# Editing a minibinder against a Roseibium DUF4174 protein

The target is a DUF4174 domain-containing protein from Roseibium.

Target sequence: MIFTAAIRSGLAVVCASVSFAASAPLMASPSDAWAWKHRVVVVFAPHKRDASLTAQRTALAGTGAHIADRHMAVIEIVNGEAKTVMGTRLDVSASGMKKFLRKNDDRFEVFLLGKDTGVKLRSTTPVTGDDLFSLIDTMPMRRQEMTAGSGAKGS

Starting binder sequence: MKEMEKELNEYFDKKKVSKEDRKLYKVVFPIFLFLKKRYDKLEEEYEKNGGKTEKEIKKVEKAMSFLYKKYNPDFF

All structures and outcomes here come from computation, and none has been measured.

## Helix 2 and its neighbours

Trial 1 makes Y25R, L33P and K62A. Relative to the baseline, the best design so far, these are predicted to weaken association with the target. Binder Leu33 rests against target Gln144, while binder Tyr25 and Lys62 make little or no contact. The variant cannot be placed reliably. Proline lacks the amide hydrogen that a helix needs, so L33P is a plausible, though unisolated, cause. The starting design stays.

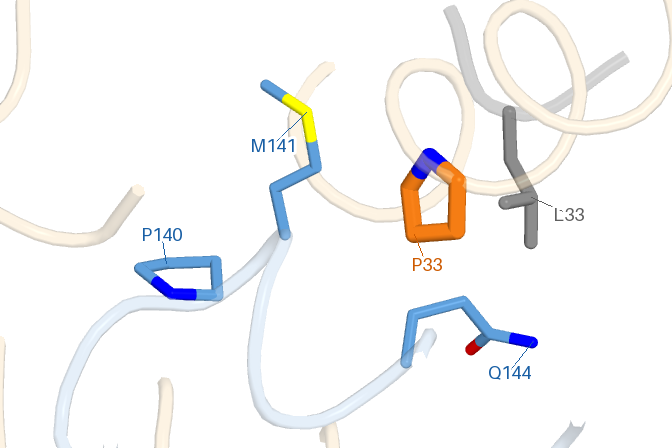
L33P laid onto the earlier pose, with the old side chain gray, the new one orange, and target Pro140, Met141 and Gln144 blue. Each close-up shows one of several predicted models, with close polar atoms joined by dashes; the text counts only contacts that most of the models share.

In trial 2, under E43I alone, predicted affinity moves sharply upward, and the edit is kept. Binder Glu43 forms a salt bridge with target Lys37, which isoleucine only grazes. The binder shifts, bringing its Leu8 onto target Pro140 and its Phe29 and Leu33 onto target Met141. Some contacts go, including a backbone hydrogen bond from binder Phe76 to target Met141. Exposed salt bridges often contribute little, and releasing this one may allow better hydrophobic packing elsewhere.

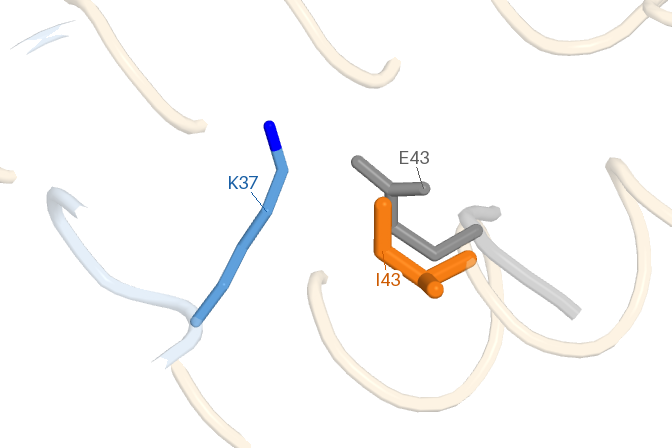
E43I beside target Lys37.

With F32L, E44K and Y68K in trial 3, affinity is expected to decrease greatly, so the baseline stands. Binder Phe32 and Tyr68 both lie against target Trp36, and Tyr68 also meets target Asp116. Binder Glu44 has no stable partner on the target. Removing both rings might loosen the hold on the tryptophan, but there is no dependable model of the new complex to check.

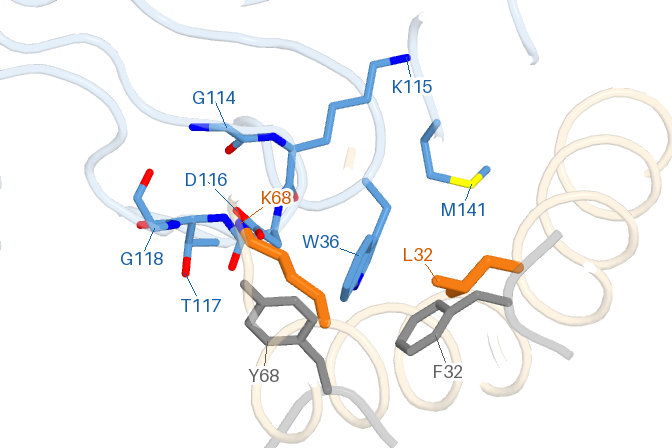
Y68K and F32L laid onto the earlier pose near target Trp36, Asp116 and Met141.

## The C-terminal loop and the helices beside it

The predicted affinity of the trial 4 variant, L33Q, Y39H and F76W, sinks far below the baseline. Each edit replaces an interface residue: binder Leu33 meets target Met141 and Gln144, binder Tyr39 meets target Trp36 and Lys37, and binder Phe76 nestles among target Trp36, Lys115, Asp116 and Met141. No trustworthy pose emerges, and the effects cannot be separated.

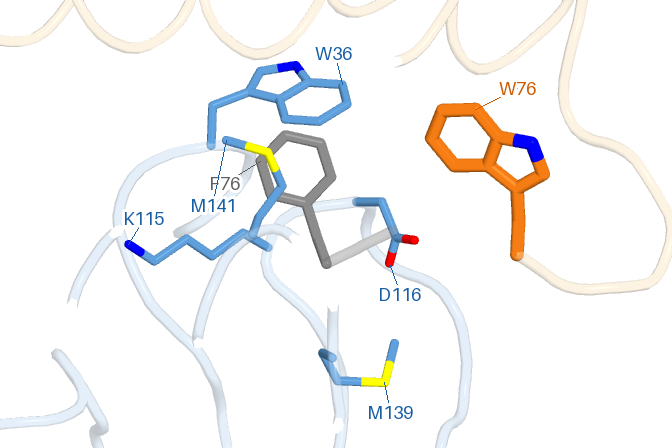
F76W laid onto the earlier pose among target Trp36, Lys115, Asp116 and Met141.

Trial 5 combines E7P, Y68Q and F75I, and the computed verdict is strongly destabilizing for binding. In the baseline, binder Glu7 pairs with target Arg143, and binder Phe75 covers target Pro140 while its backbone hydrogen bonds to that of target Met141. The variant's placement is uncertain. Proline may disturb helix 1, and losing the rings at binder positions 68 and 75 may cost packing.

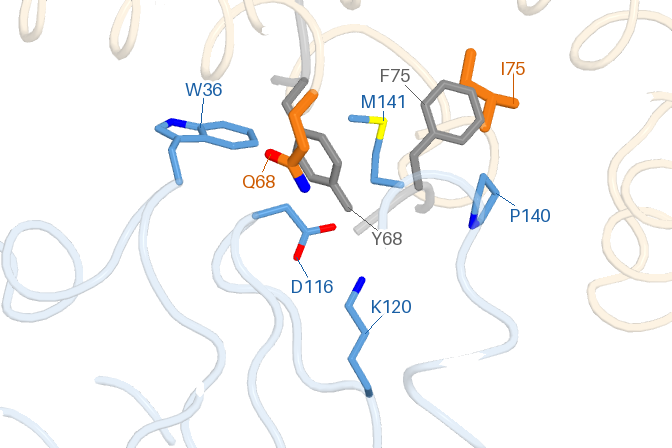
Y68Q and F75I laid onto the earlier pose near target Trp36, Asp116, Pro140 and Met141.

Relative to the baseline, Y39H, D74L and F75R in trial 6 are predicted to weaken association severely. Leucine cannot keep the salt bridge from binder Asp74 to target Lys120, and arginine puts a charge where binder Phe75 covers the nonpolar ring of target Pro140. Either could matter, as could the smaller ring at binder position 39, but no reliable pose is available to decide.

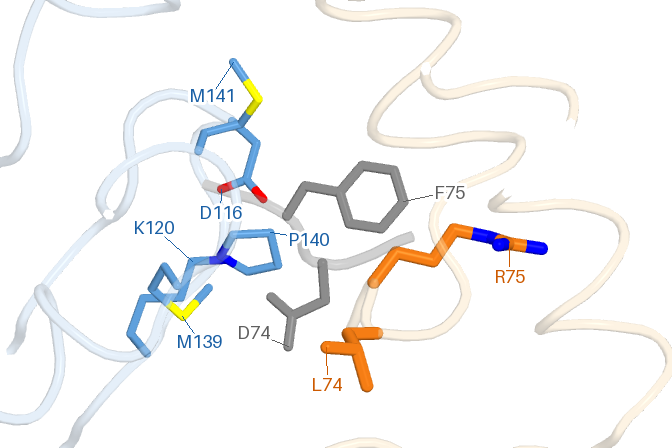
D74L and F75R laid onto the earlier pose near target Asp116, Lys120 and Pro140.

Under L33I, S65F and D74G in trial 7, modelled affinity moves far downward, and the binder finds no convincing position. Binder Ser65 hydrogen bonds to target Trp36, and phenylalanine replaces its small polar side chain with a bulky ring. Glycine removes the charge that pairs with target Lys120, while isoleucine suits a helix less well than leucine does. Any of these may contribute.

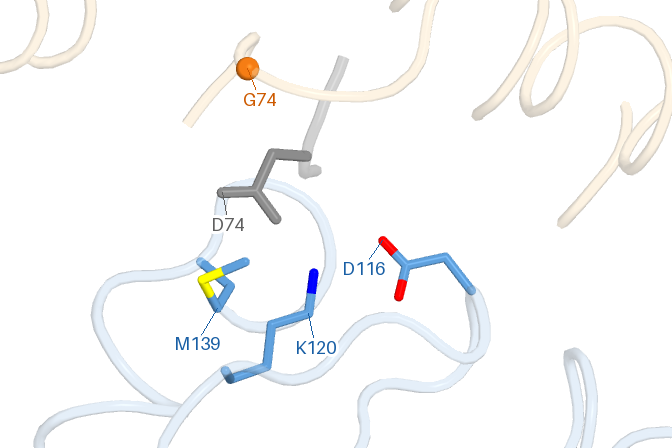
D74G laid onto the earlier pose beside target Asp116, Lys120 and Met139.

With F32V, K36V and F75M in trial 8, affinity is expected to fall steeply. Binder Phe32, Lys36 and Phe75 touch target Trp36, Met141 and Pro140, respectively, and the new contacts cannot be modelled with confidence. Valine is short and branches close to the backbone, so it may both lose reach and unsettle helix 2. Methionine remains hydrophobic but offers no flat face to the target's proline.

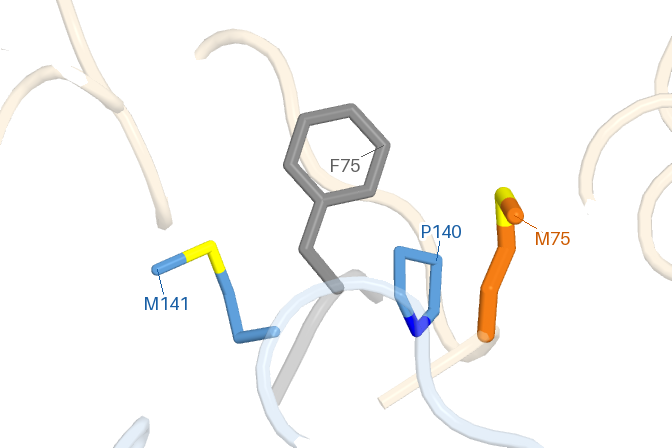
F75M laid onto the earlier pose beside target Pro140 and Met141.

In trial 9, the V28I, D74G and F76V variant's predicted affinity drops far below the baseline. Binder position 28 stays off the interface. In a shifted pose, binder Gly74 loses the salt bridge to target Lys120, and binder Val76 loses both the contact with target Trp36 and the backbone hydrogen bond to target Arg39. Target Arg143 switches partners from binder Glu7 to Glu10. The trimmed loop seems the likeliest cause.

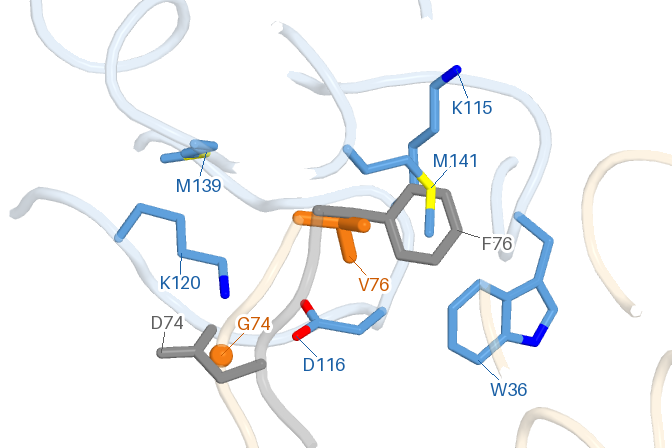
F76V and D74G near target Trp36, Asp116, Lys120 and Met141.

## The surfaces around target Pro140 and Trp36

Trial 10 brings F29V, K36R and Y39Q, a set computed to be strongly destabilizing for binding. Binder Phe29 spans target Pro140, Met141 and Gln144, and binder Tyr39 lies against target Trp36 and Lys37. Both rings disappear, while arginine at binder position 36 keeps a positive charge near target Lys115. Lost packing is a reasonable guess, since the variant has no dependable pose. The baseline still carries only E43I.

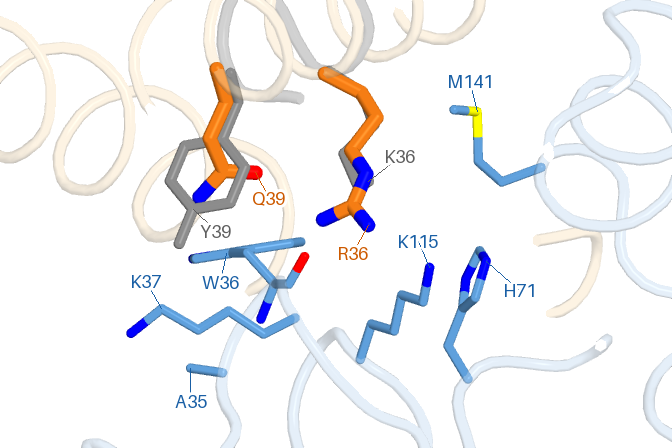
K36R and Y39Q laid onto the earlier pose near target Trp36, Lys37 and Lys115.

Relative to that baseline, E7I, K14R and F32L in trial 11 are predicted to strengthen association, and all are carried forward. Binder Ile7 lies against target Pro140 and Arg143, while binder Glu10 takes over the salt bridge to Arg143. Binder Arg14 settles onto target Thr138 as binder Tyr11 leaves it. Binder Leu32 gives up target Trp36 and only brushes target Met141. The gains along helix 1 may outweigh the losses, though no edit is tested alone.

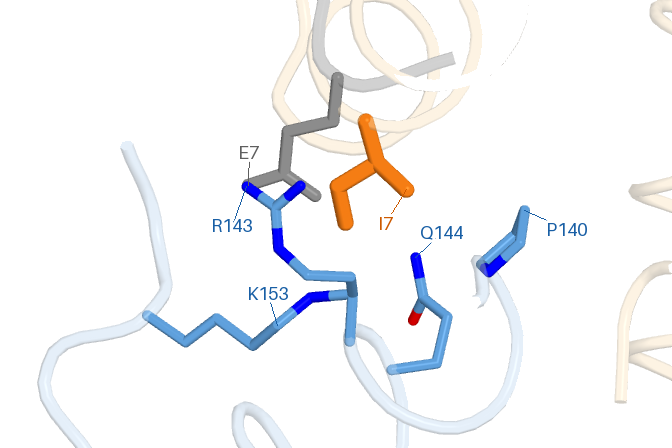
E7I near target Pro140, Arg143 and Gln144, with the old binder laid onto the new pose.

Under M64L, F66V and F75H in trial 12, predicted affinity moves steeply downward, with no reliable placement. Binder Met64 contacts target Trp36, whereas binder Phe66 makes no lasting target contact. Histidine keeps a ring at binder position 75, but a smaller, more polar one. Each replacement of Phe75 so far accompanies a large loss, which suggests that it matters, although other edits always come with it.

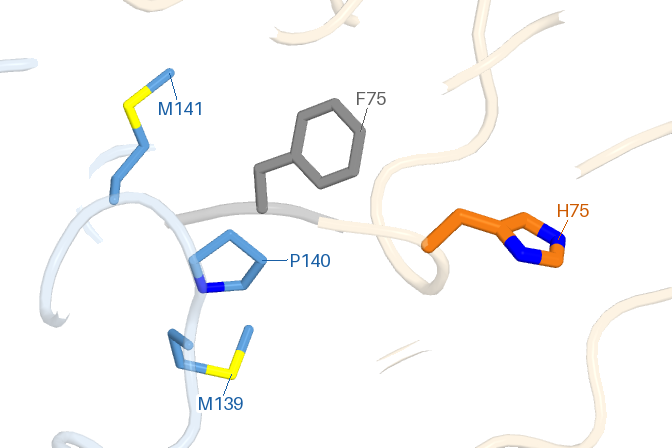
F75H laid onto the earlier pose beside target Met139, Pro140 and Met141.

With Y11V, R14N and I31V in trial 13, affinity is expected to decrease greatly. Binder Val11 still reaches target Pro140, but the shorter Asn14 lets go of target Thr138, and binder position 31 remains out of contact. The pose shifts: binder Tyr68 loses a hydrogen bond to target Asp116, while binder Ser65 gains one to target Trp36. Helix 1 may need longer side chains to stay seated.

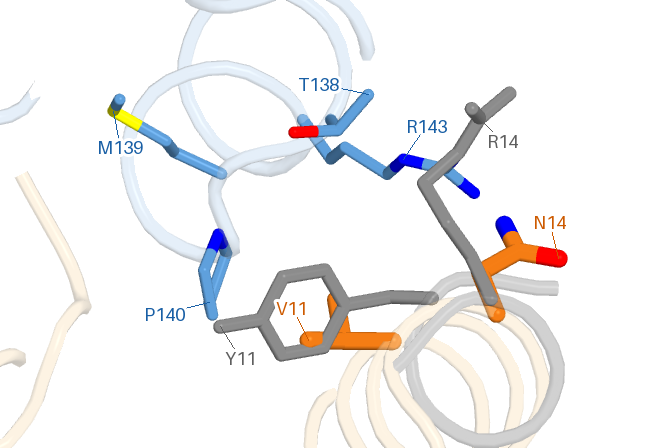
Y11V and R14N near target Thr138, Pro140 and Arg143.

In trial 14, the L32K variant's predicted affinity sinks far below the baseline. Lysine skims target Met141 just as leucine does, so the local contacts do not explain the drop. Elsewhere, binder Tyr68 loses its contact with target Trp36 and its hydrogen bond to target Asp116, although binder Lys36 and Asp74 gain some packing. This lone edit suggests that a charge at position 32 disturbs its hydrophobic surroundings.

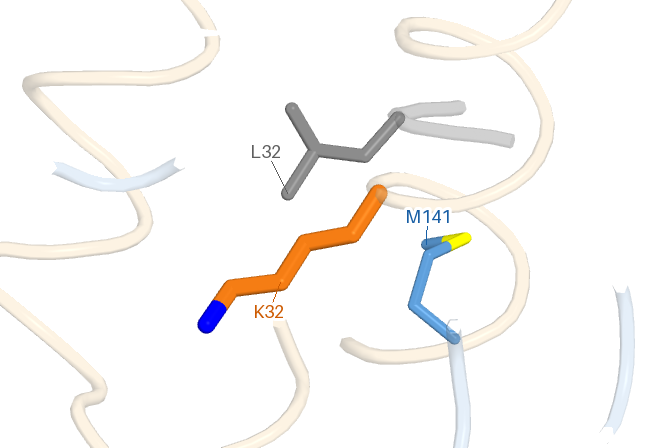
L32K beside target Met141.

## Around target Asp116

Trial 15 makes L24I, K59A and Y68K, and the computed verdict is stabilizing for binding, so all join the baseline. Binder positions 24 and 59 stay clear of the target. Binder Lys68 preserves the tyrosine's packing against target Trp36 and Asp116 and turns the hydrogen bond with Asp116 into a salt bridge, despite nearby target Lys120. Binder Ser65 gains a hydrogen bond to target Trp36, and binder Leu8 leaves target Pro140.

The new charge pair is a plausible explanation, but it is not isolated. Both Y68K and F32L also belong to the much poorer variant of trial 3, so a losing combination need not rule out its members.

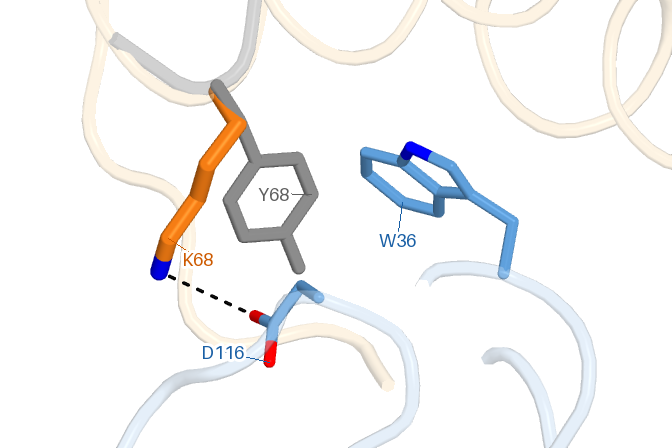
Y68K beside target Trp36 and Asp116, with the old binder laid onto the new pose.

Relative to the baseline, K37I, K52R and F76W in trial 16 leave predicted association about the same, and they are not kept. Binder Trp76 retains the phenylalanine's packing partners but loses the backbone hydrogen bond to target Arg39, while binder Arg14 gains one to the backbone of target Thr138. Binder Ile37 and Arg52 make no persistent contact. Tryptophan appears tolerable here, which turns suspicion in trial 4 toward L33Q and Y39H.

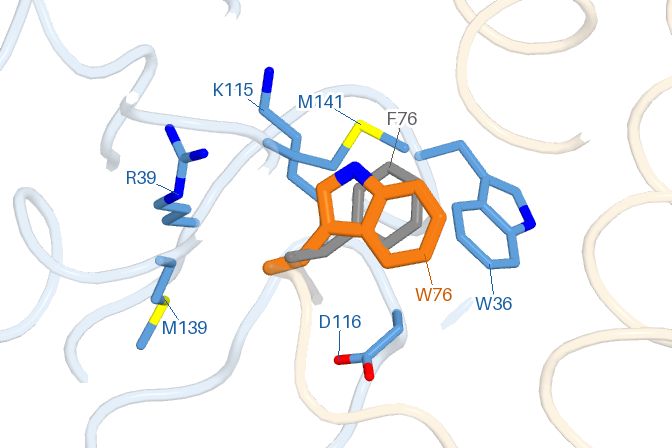
F76W among target Trp36, Arg39, Lys115, Asp116 and Met141.

Under I43D, S65P and F76M in trial 17, modelled affinity moves far downward. Binder Asp43 restores the salt bridge to target Lys37, and binder Pro65 loses the hydrogen bond to target Trp36. The pose shifts, separating binder Lys68 from target Asp116. Since binder Met76 keeps the old contacts and adds a backbone hydrogen bond with target Lys115, the proline in helix 3 and the returning acid are likelier causes.

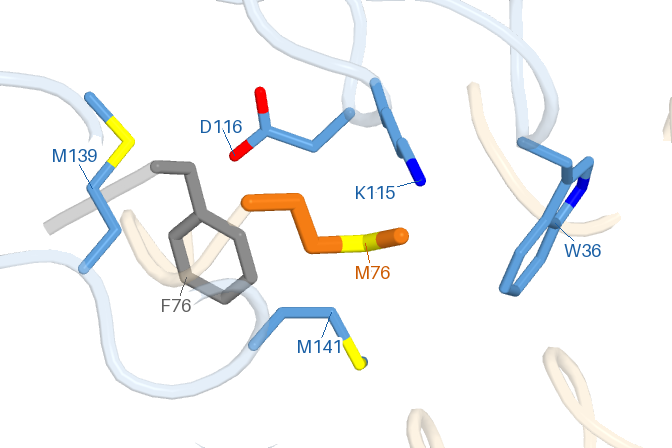
F76M among target Trp36, Lys115, Asp116 and Met141.

With F29W, E54L and F76V in trial 18, affinity is expected to decrease. Binder Trp29 still covers target Pro140 and Met141, and binder position 54 stays off the interface. Binder Val76, however, only skims the site that phenylalanine fills and loses the hydrogen bond to target Arg39. As in trial 9, valine looks too small, and added packing from binder Leu32 and Lys36 apparently fails to compensate.

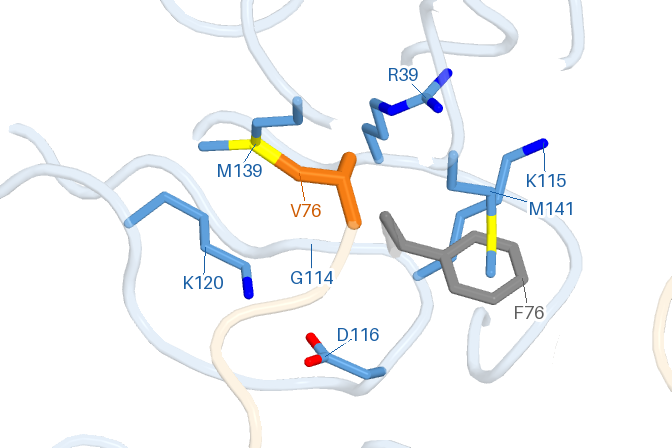
F76V near target Arg39, Lys115, Asp116 and Met141.

In trial 19, the A59E, E61Q and F76H variant's predicted affinity falls below the baseline. Binder Glu59 does not engage the target, and binder Gln61 makes fuller contact with target Trp36. Binder His76 keeps the phenylalanine's contacts and adds a backbone hydrogen bond with target Lys115 in a shifted pose. These contacts do not explain the loss, though burying a more polar ring may carry a cost.

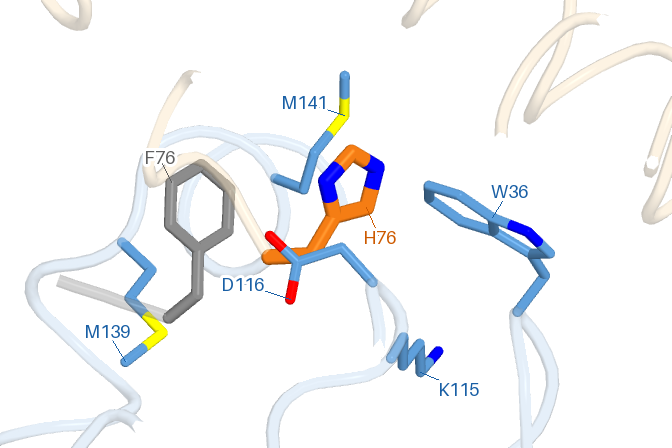
F76H among target Trp36, Lys115, Asp116 and Met141.

## The whole interface

The best design is that of trial 15, which carries E7I, K14R, L24I, F32L, E43I, K59A and Y68K. Its interface is modelled with confidence, and it is predicted to bind far better than the start.

Final binder sequence: MKEMEKILNEYFDRKKVSKEDRKIYKVVFPILLFLKKRYDKLIEEYEKNGGKTEKEIKAVEKAMSFLKKKYNPDFF

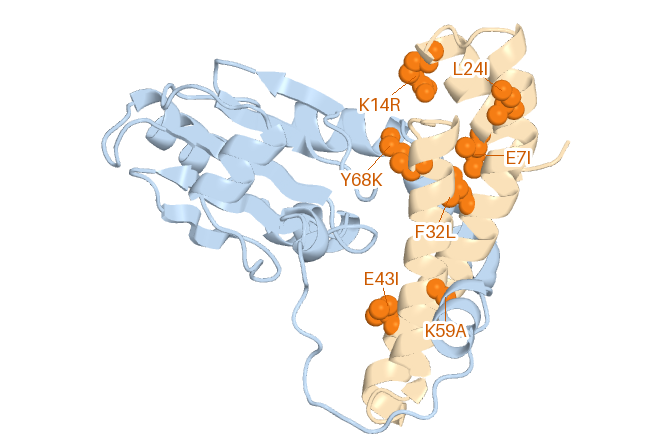
The final complex, with the target pale blue, the binder pale orange and the side chains that differ from the start as orange spheres.

The predictions favor hydrophobic cover for target Pro140 and Met141, supplied by binder Ile7, Tyr11, Phe29, Leu33 and Phe75. They also favor surrounding target Trp36 with the large side chains of binder Tyr39, Met64, Lys68 and Phe76, plus a small hydrogen-bonding residue at position 65. Phenylalanine appears best at binder position 75, while position 76 seems to suit a large aromatic, either phenylalanine or tryptophan.

Around this packing, the favored design pairs binder Glu10 with target Arg143, binder Lys68 with target Asp116 and binder Asp74 with target Lys120, and its long Arg14 reaches target Thr138. A salt bridge is not always a gain, however: at binder position 43, the predictions prefer isoleucine to an acid paired with target Lys37.

The predictions disfavor lysine at binder position 32, prolines within the helices, and small or more polar replacements for the loop's phenylalanines. Only E43I and L32K are tested alone, so the other preferences remain inferences from combined edits and modelled contacts.